The target is a bacterial RNA 2',3'-cyclic phosphodiesterase.

Target sequence: MRSFIAVKISSNQREMIADLIKDLKKSDTDVKWVRPENLHVTLKFLGEVDEEALPEIFDSLEKSLTNDTSFQFNLKAIGAFPNIRRPRVIWVGINKGADSLKALANKIDETMLGFGFAREKSGFSPHLTIGRVKSTRLIERLTNMFKDVDFETDDFMIDEVVFFQSILKREGPTYIPQKVIKLKTPEKDG

Starting binder sequence: MSKIELGPFSLSQLIMQYEFMAADYESAIEKTDDEELLKEYREILNELKEFIKEMKELRAARQ

Computed backbone of the complex, before any changes:
């Protein structure tokens, strides 16, 4: 099965990005926007995974993440690659939780190496892609809108890591949870 | 002006994301008999491959 490992964003964060995308769509530019239900932060792309290996993979991931705690996460600002004036990819930044996501990604990367999935040599740089630009038609309309974007979500606690199957359907990709690994609740003194 | 340093955007992560997506379309093309859907998937796959090639060239130029 085609698989990747990710964290989900909250329903409110998804809604705020959906509203941002709705506003940016008014530019009438040639952009393929991410569907709101597909918004997530990928920690590791696996590709093809043998279904017979899944029980051992899930057990190893669960053991690897046993002591990782939930953490606060928010999204802030708009970015573009290669730059804001010549966008090819449009993304929102990860502010709080970026270091926690890097730590999760590194631990998952090491765990999956034992199952033959290559390491990410460039390291993990957390971001959330919201669209790709397919042509330069009317692109100045979109880049002018970027100047007025003032985007920041509230903090939300990420408390699970999800192993997803990717299935391409008529309406586009669908992501099906295959395993949910709950992160530890931070301990309180009371 | 934002001075928050969230780290540089990773071109290698972007390329891997799009390679993953392209492989999804390659797999779907092999399994799909609907001619209308096949035409759409091939167009998307070609666009993704051109994008991946462009990103790999940009990565090489930044070395």
């Amino acid at each position: 099965m085609r698989s990747f490992i990710a964290v989900k964003i909250s329903s409110n964060q998804r809604e705020m990005i959906a509203d941002l995308i709705k506003d940016l769509k008014k530019s009438d530019t040639d952009v393929k926007w991410v569907r709101p239900e597909n918004l997530h932060v990928t920690l590791k792309f696996l590709g093809e995974v043998d279904e017979e290996a899944l029980p051992e993979i899930f057990d190893s991931l669960e053991k690897s993440l046993t002591n990782d705690t939930s953490f606060q996460f928010n999204l802030k600002a708009i970015g573009a690659f290669p730059n804001i004036r010549r966008p090819r990819v449009i993304w929102v930044g990860i502010n709080k939780g970026a270091d926690s996501l890097k730590a999760l990604a590194n631990k998952i990367d090491e765990t999956m190496l034992g199952f033959g999935f290559a390491r990410e040599k460039s390291g993990f740089s957390p971001h959330l892609t919201i669209g790709r630009v397919k042509s330069t038609r009317l692109i100045e309309r979109l880049t002018n809108m970027f100047k007025d974007v003032d985007f920041e979500t509230d903090d939300f606690m990420i408390d699970e890591v999800v192993f997803f199957q990717s299935i391409l359907k008529r309406e586009g990709p669908t992501y099906i949870p295959q395993k949910v690994i709950k992160l530890k609740t931070p301990e309180k003194d009371g | 002006m934002s001075k928050i340093e969230l780290g540089p955007f990773s071109l290698s992560q972007l390329i891997m994301q799009y390679e993953f997506m392209a492989a999804d379309y390659e797999s779907a093309i092999e399994k799909t008999d609907d001619e209308e859907l096949l035409k759409e998937y091939r167009e998307i796959l070609n666009e993704l491959k051109e994008f991946i090639k462009e990103m790999k060239e940009l990565r090489a130029a930044r070395q």

All structures and binding effects described here, however plausible, are computed predictions rather than measurements.

## Step 1: Position 25

Does Y25F send predicted binding up, down or flat against the reference, the best design so far (here, the starting binder)?

Result: Down. Tyr25, in the binder's first helix, rests against target Leu168. Phenylalanine lacks the hydroxyl but does the same, so the contacts leave the drop unexplained. Tyr25 stays.

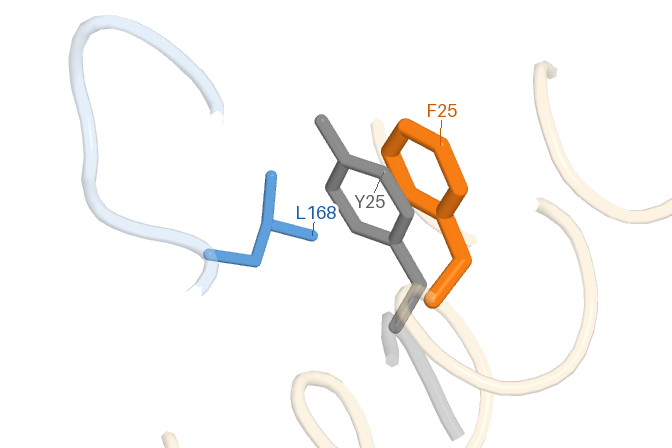
Y25F beside target Leu168, with the old side chain gray, the new one orange and target residues blue. The close-ups each come from a single predicted structure, whose polar contacts are dashed; some don't hold up in repeat predictions, and the text doesn't count them.

## Step 2: Position 20

Is the F20Y variant predicted to be better, worse or tied?

Result: Worse. Binder Phe20, in helix 1, nestles among target Arg2, Ser3, Phe4, Phe45, Gly47 and Ser166, and makes a backbone hydrogen bond to Arg2. Tyrosine adds a hydrogen bond to the Ser3 backbone but loses Ser166. The site may fit phenylalanine too closely to welcome a hydroxyl. Phe20 stays.

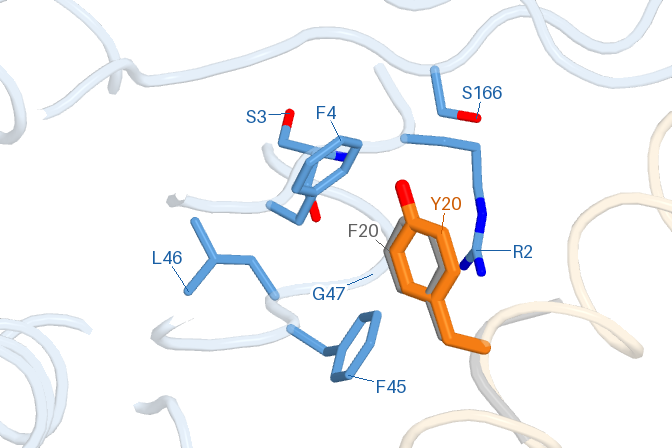
F20Y among target Arg2, Ser3, Phe4, Phe45, Gly47 and Ser166.

## Step 3: Position 21

How would predicted binding shift if the binder took on M21L?

Result: It would probably strengthen. Met21 in helix 1 only grazes target Arg132, whereas leucine settles against target Pro173. A less flexible, branched hydrophobic side chain plausibly suits the proline ring. M21L joins the reference.

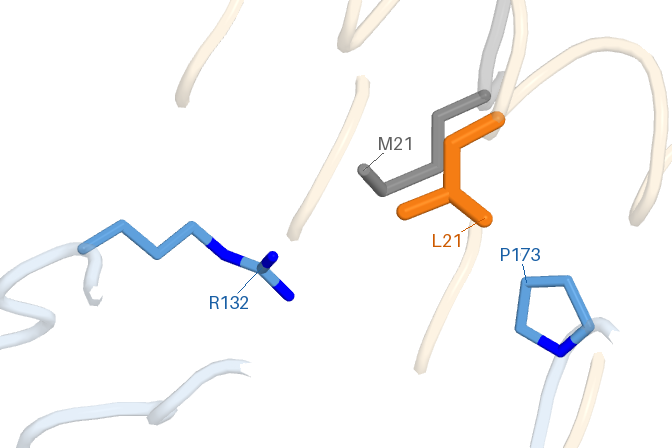
M21L with target Arg132 and Pro173.

## Step 4: Position 28

After A28R, is the binder expected to bind more or less avidly?

Result: Far less avidly, the prediction suggests. Ala28 in helix 1 lightly brushes target Leu168. With arginine, the binder adopts a different pose, where the new side chain forms a salt bridge with target Asp30 but lies against the like-charged Lys134. The original arrangement may not accommodate a long, charged residue here. Ala28 stays.

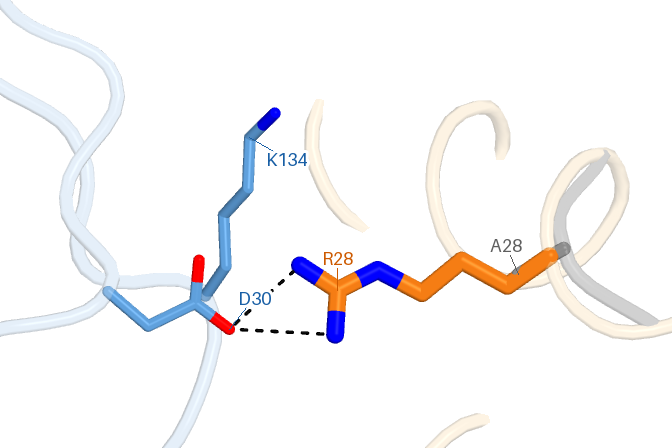
A28R with target Asp30 and Lys134, the old binder laid onto the new pose.

## Step 5: Positions 21 and 25

Might the L21V/Y25F variant be expected to bind more poorly?

Result: Yes, much poorer binding is expected. Valine, shorter than leucine, no longer reaches target Pro173, while Phe25 still meets Leu168. Binder Glu40 also loses its salt bridge to target Arg170. Y25F alone did less harm in an earlier design, suggesting that valine adds to the cost. Neither change is kept.

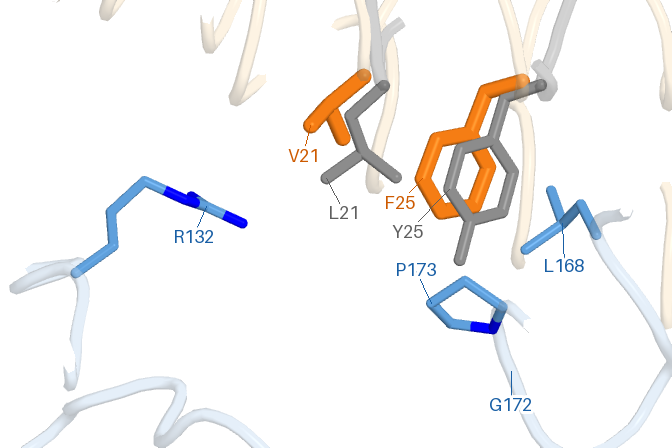
L21V/Y25F with target Arg132, Leu168, Gly172 and Pro173.

## Step 6: Positions 41 and 47

With Y41H/E47L, does predicted binding go up, go down or stay flat?

Result: Sharply down. Both changes lie in helix 2. The smaller histidine hardly reaches target Leu168, where Tyr41 packed, and Leu47 trades glutamate's salt bridge to target Arg132 for nonpolar contact with Lys134. Binder Leu21 also leaves target Pro173. The cost cannot be divided between the changes, and both are dropped.

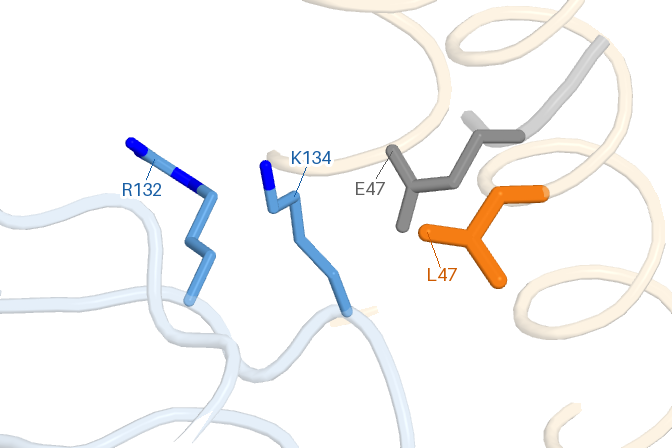
E47L with target Arg132 and Lys134.

## Step 7: Positions 11 and 20

Which tag fits the prediction for L11A/F20L: better, worse or tie?

Result: Worse. In helix 1, Ala11 still touches target Phe81 as leucine did, but Leu20 retains only target Gly47 from the broad site the ring filled. Binder Gln13 and Asp24 also lose hydrogen bonds. The missing ring is a likely cause, though neither change is tested alone. The reference stands.

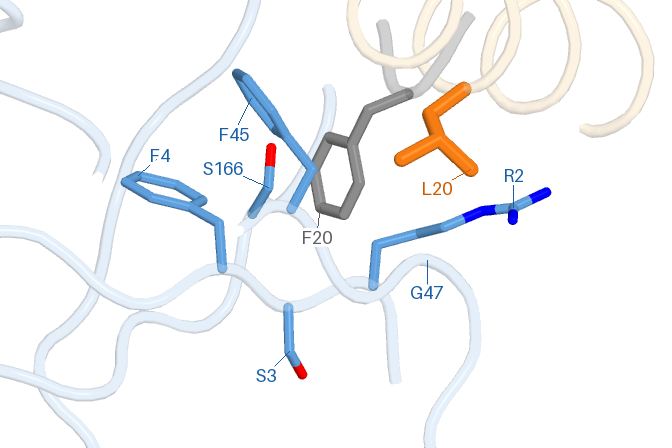
F20L among target Arg2, Ser3, Phe4, Phe45, Gly47 and Ser166.

## Step 8: Positions 37 and 54

What would L37M/E54I, both in helix 2, do to predicted binding?

Result: It would likely weaken. Methionine lies along target Arg170 as leucine did, although binder Glu40 loses its salt bridge there. Isoleucine cannot replace Glu54's salt bridge to target Arg88 and scarcely touches that residue. Lost charge pairing may explain the combined effect. Both changes are dropped.

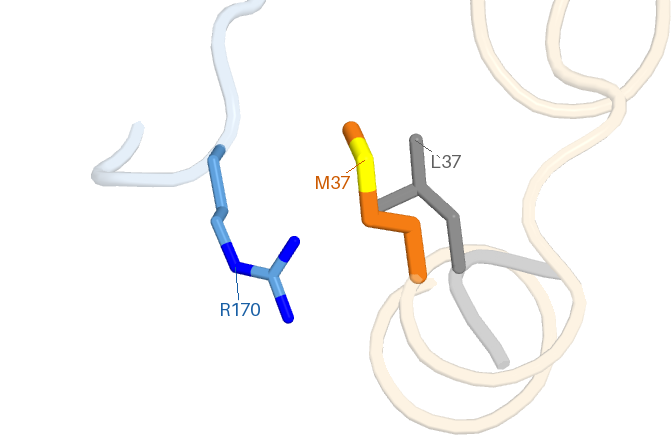
L37M beside target Arg170.

## Step 9: Positions 21 and 41

Is a binder carrying L21M/Y41Q predicted to bind more or less avidly?

Result: Less avidly, it seems. Restoring methionine gives up target Pro173, and polar Gln41 only skims target Leu168, which the tyrosine ring packed against. Undoing step 3 could account for the decline, so glutamine's share is uncertain. Leu21 and Tyr41 stay.

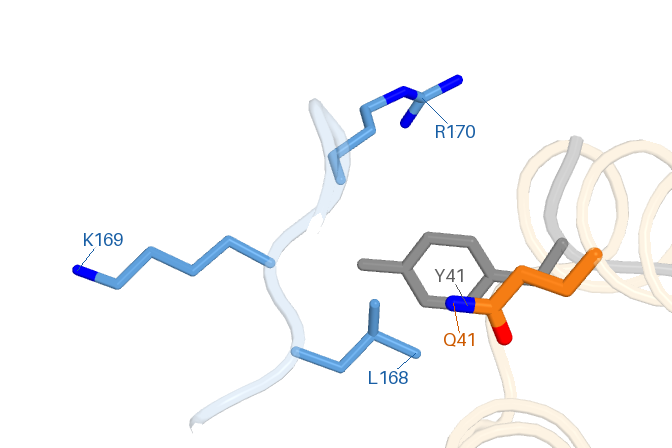
Y41Q with target Leu168, Lys169 and Arg170.

## Step 10: Positions 11 and 17

Should we expect poorer binding from L11F/Q17I, both in helix 1?

Result: Yes, binding is expected to be poorer. Phe11 extends leucine's contact from target Phe81 to Pro82, and Ile17 meets target Phe45 as glutamine did. However, the pose shifts, and binder Gln13 loses target Phe124 and its hydrogen bond to the Ser125 backbone. The new side chains may seat the helix less well. Neither is kept.

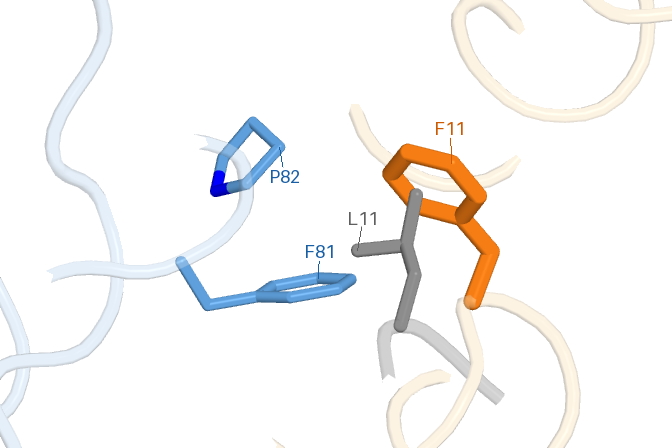
L11F with target Phe81 and Pro82.

## Step 11: Position 14

Up, down or flat: what is predicted for L14S?

Result: Flat. Leu14 in helix 1 packs against target Val89, whereas serine hydrogen-bonds to target His127. Binder Phe9 leaves target Phe81, Trp91 and His127 for Ser122. The polar gain and hydrophobic losses may roughly cancel. The reference keeps Leu14.

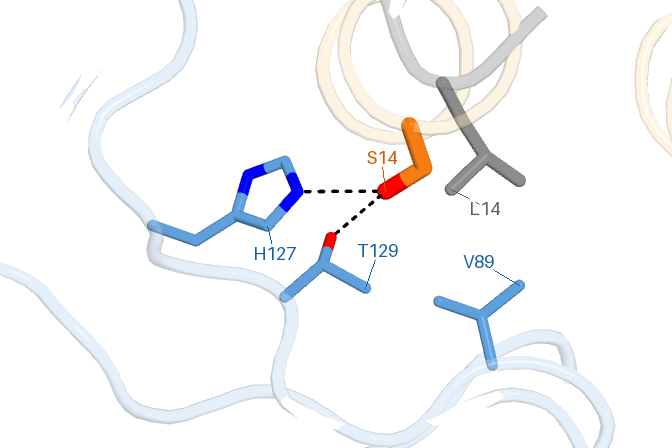
L14S with target Val89, His127 and Thr129.

## Step 12: Positions 11 and 20

Is L11W/F20W better, worse or a tie in predicted binding?

Result: Far worse. Trp11 reaches target Pro82 as well as Phe81. Trp20 picks up target Leu46 but loses Ser3, Phe4, Ser166 and the backbone hydrogen bond to Arg2. Either bulky ring could be responsible, although the losses at position 20 again suggest a site shaped for phenylalanine. Both changes are dropped.

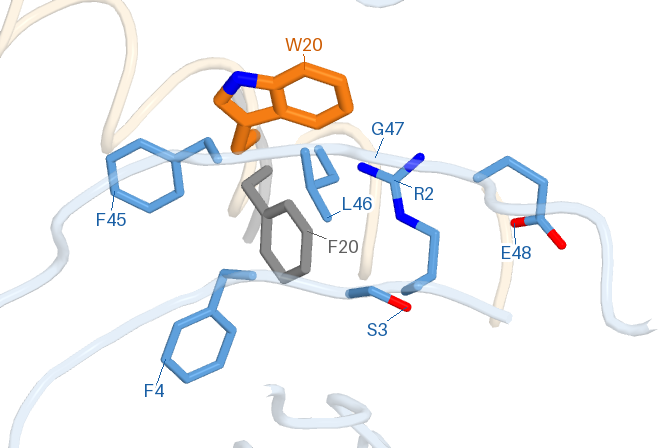
F20W among target Arg2, Ser3, Phe4, Phe45, Leu46 and Gly47.

## Step 13: Positions 7 and 14

How would the modelled binding respond to G7L/L14T?

Result: It would probably strengthen. Gly7, in the loop before helix 1, has no side chain and only slight contact with target Trp91; leucine reaches target Lys76 and Gly93. Thr14 keeps leucine's contact with target Val89 and adds a hydrogen bond to His127, as suits a residue with both a methyl and a hydroxyl. Either change or both may supply the gain, and both join the reference.

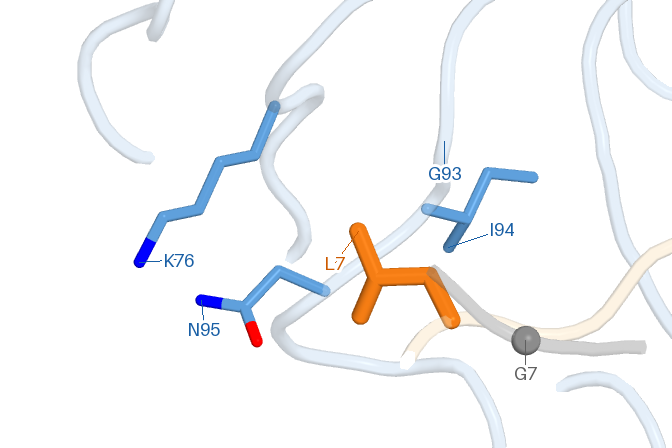
G7L with target Lys76, Gly93, Ile94 and Asn95.

## Step 14: Positions 14 and 51

After T14S/F51I, should the binder hold the target more or less avidly?

Result: Less avidly, by prediction. Ser14 keeps the hydrogen bond to target His127 but loses Val89. In helix 2, Ile51 retains phenylalanine's contacts with target Arg88 and Arg132, yet also loses Val89. As in step 11, binder Phe9 leaves its aromatic partners. Thinner hydrophobic packing may explain the pair's effect. Thr14 and Phe51 stay.

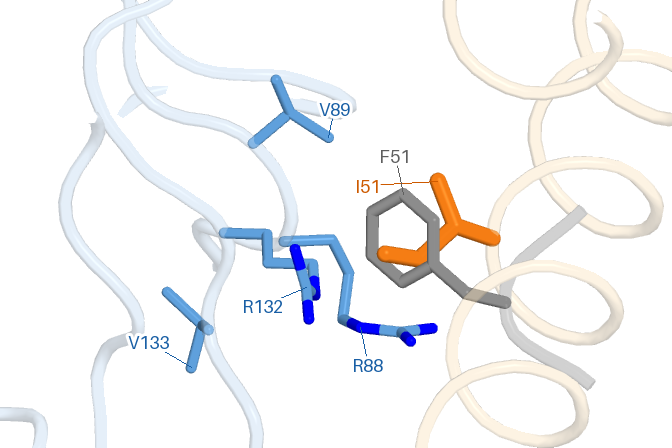
F51I with target Arg88, Val89, Arg132 and Val133.

## Step 15: Position 44

Might I44E be expected to weaken binding?

Result: No; predicted binding is similar. Ile44 in helix 2 has no lasting target contact, while glutamate forms salt bridges with target Arg132 and Lys134. These may add little because charged groups give up favorable contact with water to pair, and binder Glu47 already engages Arg132. Ile44 stays.

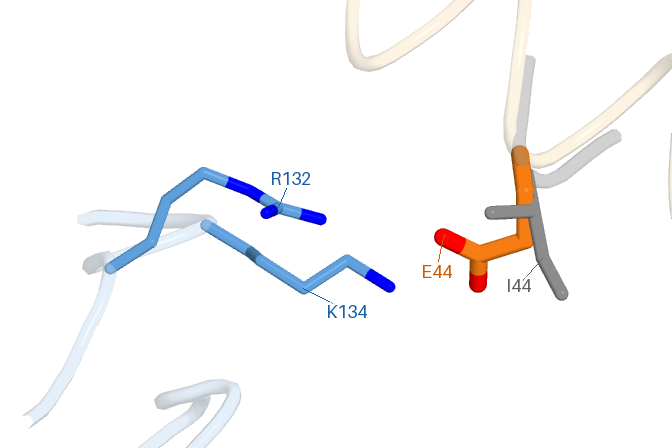
I44E with target Arg132 and Lys134.

## Step 16: Position 50

Does E50Q move predicted binding up or down, or leave it flat?

Result: Flat. Neither glutamate nor glutamine at this helix 2 position makes a stable contact with the target, so removing the charge probably matters little. Glu50 stays.

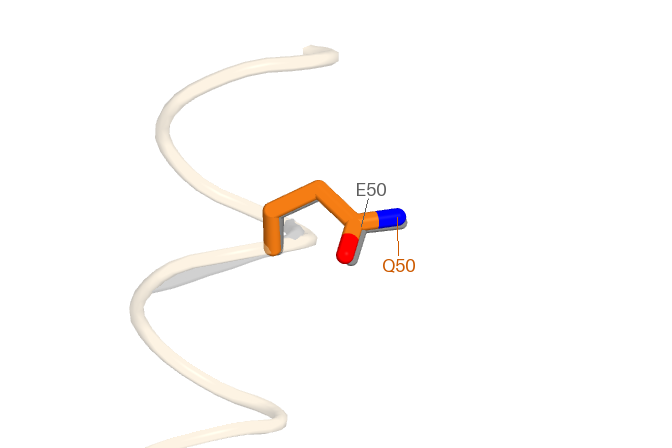
E50Q, with no target residue close enough to draw.

## Step 17: Positions 2 and 27

How should the prediction for S2T/S27Q be tagged: better, worse or tie?

Result: Tie. Position 2, near the binder's N terminus, stays clear of the target with either residue. In helix 1, the longer Gln27 reaches where serine did not, lying against target Arg2 and hydrogen-bonding to Glu48. These contacts bring no evident gain, and neither change is kept.

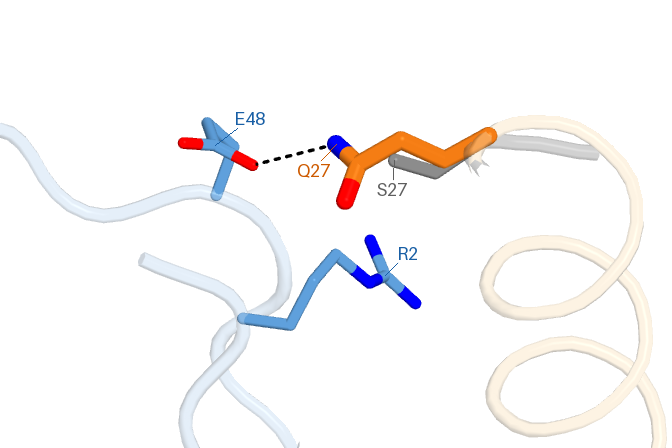
S27Q with target Arg2 and Glu48.

## Step 18: Position 49

Would predicted binding shift if the binder took on K49R?

Result: It would probably not shift. This helix 2 change preserves the positive charge, and neither side chain settles on the target. Lys49 stays.

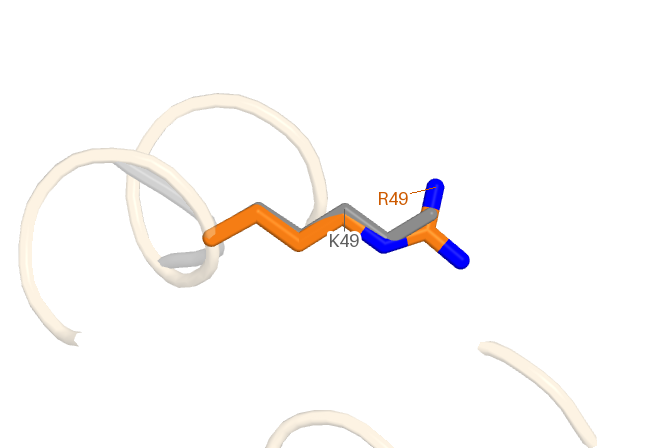
K49R, with no target residue near enough to show.

## What the predictions favor

The best design is the reference from step 13. It carries G7L/L14T/M21L and is predicted to bind far better than the starting binder, with a confidently modelled interface.

Final binder sequence: MSKIELLPFSLSQTIMQYEFLAADYESAIEKTDDEELLKEYREILNELKEFIKEMKELRAARQ

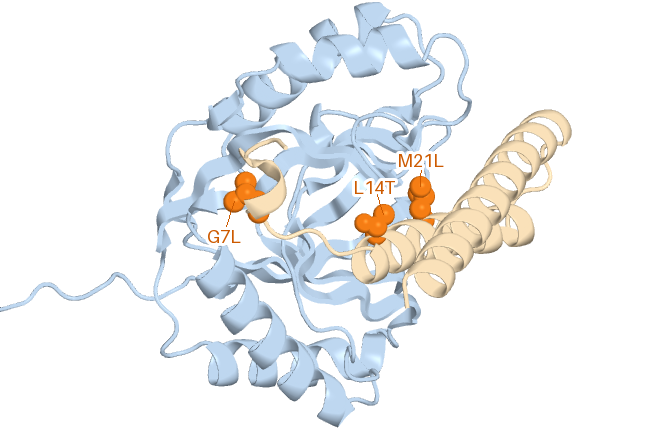
The whole final complex, with the target pale blue, the binder pale orange and side chains that differ from the start as orange spheres.

In helix 1, the predictions favor phenylalanine at position 20, in the site formed by target Arg2, Ser3, Phe4, Phe45, Gly47 and Ser166. They also favor leucine at 21 against target Pro173, and tyrosine at 25 and small alanine at 28 beside target Leu168. Binder Leu7 on target Lys76 and Gly93 and binder Thr14 between target Val89 and His127 are favored as a pair. Nearby, binder Phe9 and Leu11 cover target Phe81, and binder Gln13 hydrogen-bonds to the target's Ser125 backbone.

In helix 2, the evidence comes from paired changes. It favors aromatic rings at 41 and 51, against target Leu168 and Val89 respectively, and glutamates at 47 and 54, opposite target Arg132 and Arg88.

The predictions argue against replacing Phe20, shortening Leu21, putting arginine at 28, or trading those glutamates for hydrophobic residues. Large rings at 11 appear only in pairs predicted to bind worse. Extra polar contacts at 27 and 44, and conservative swaps at 2, 49 and 50, offer no clear predicted benefit.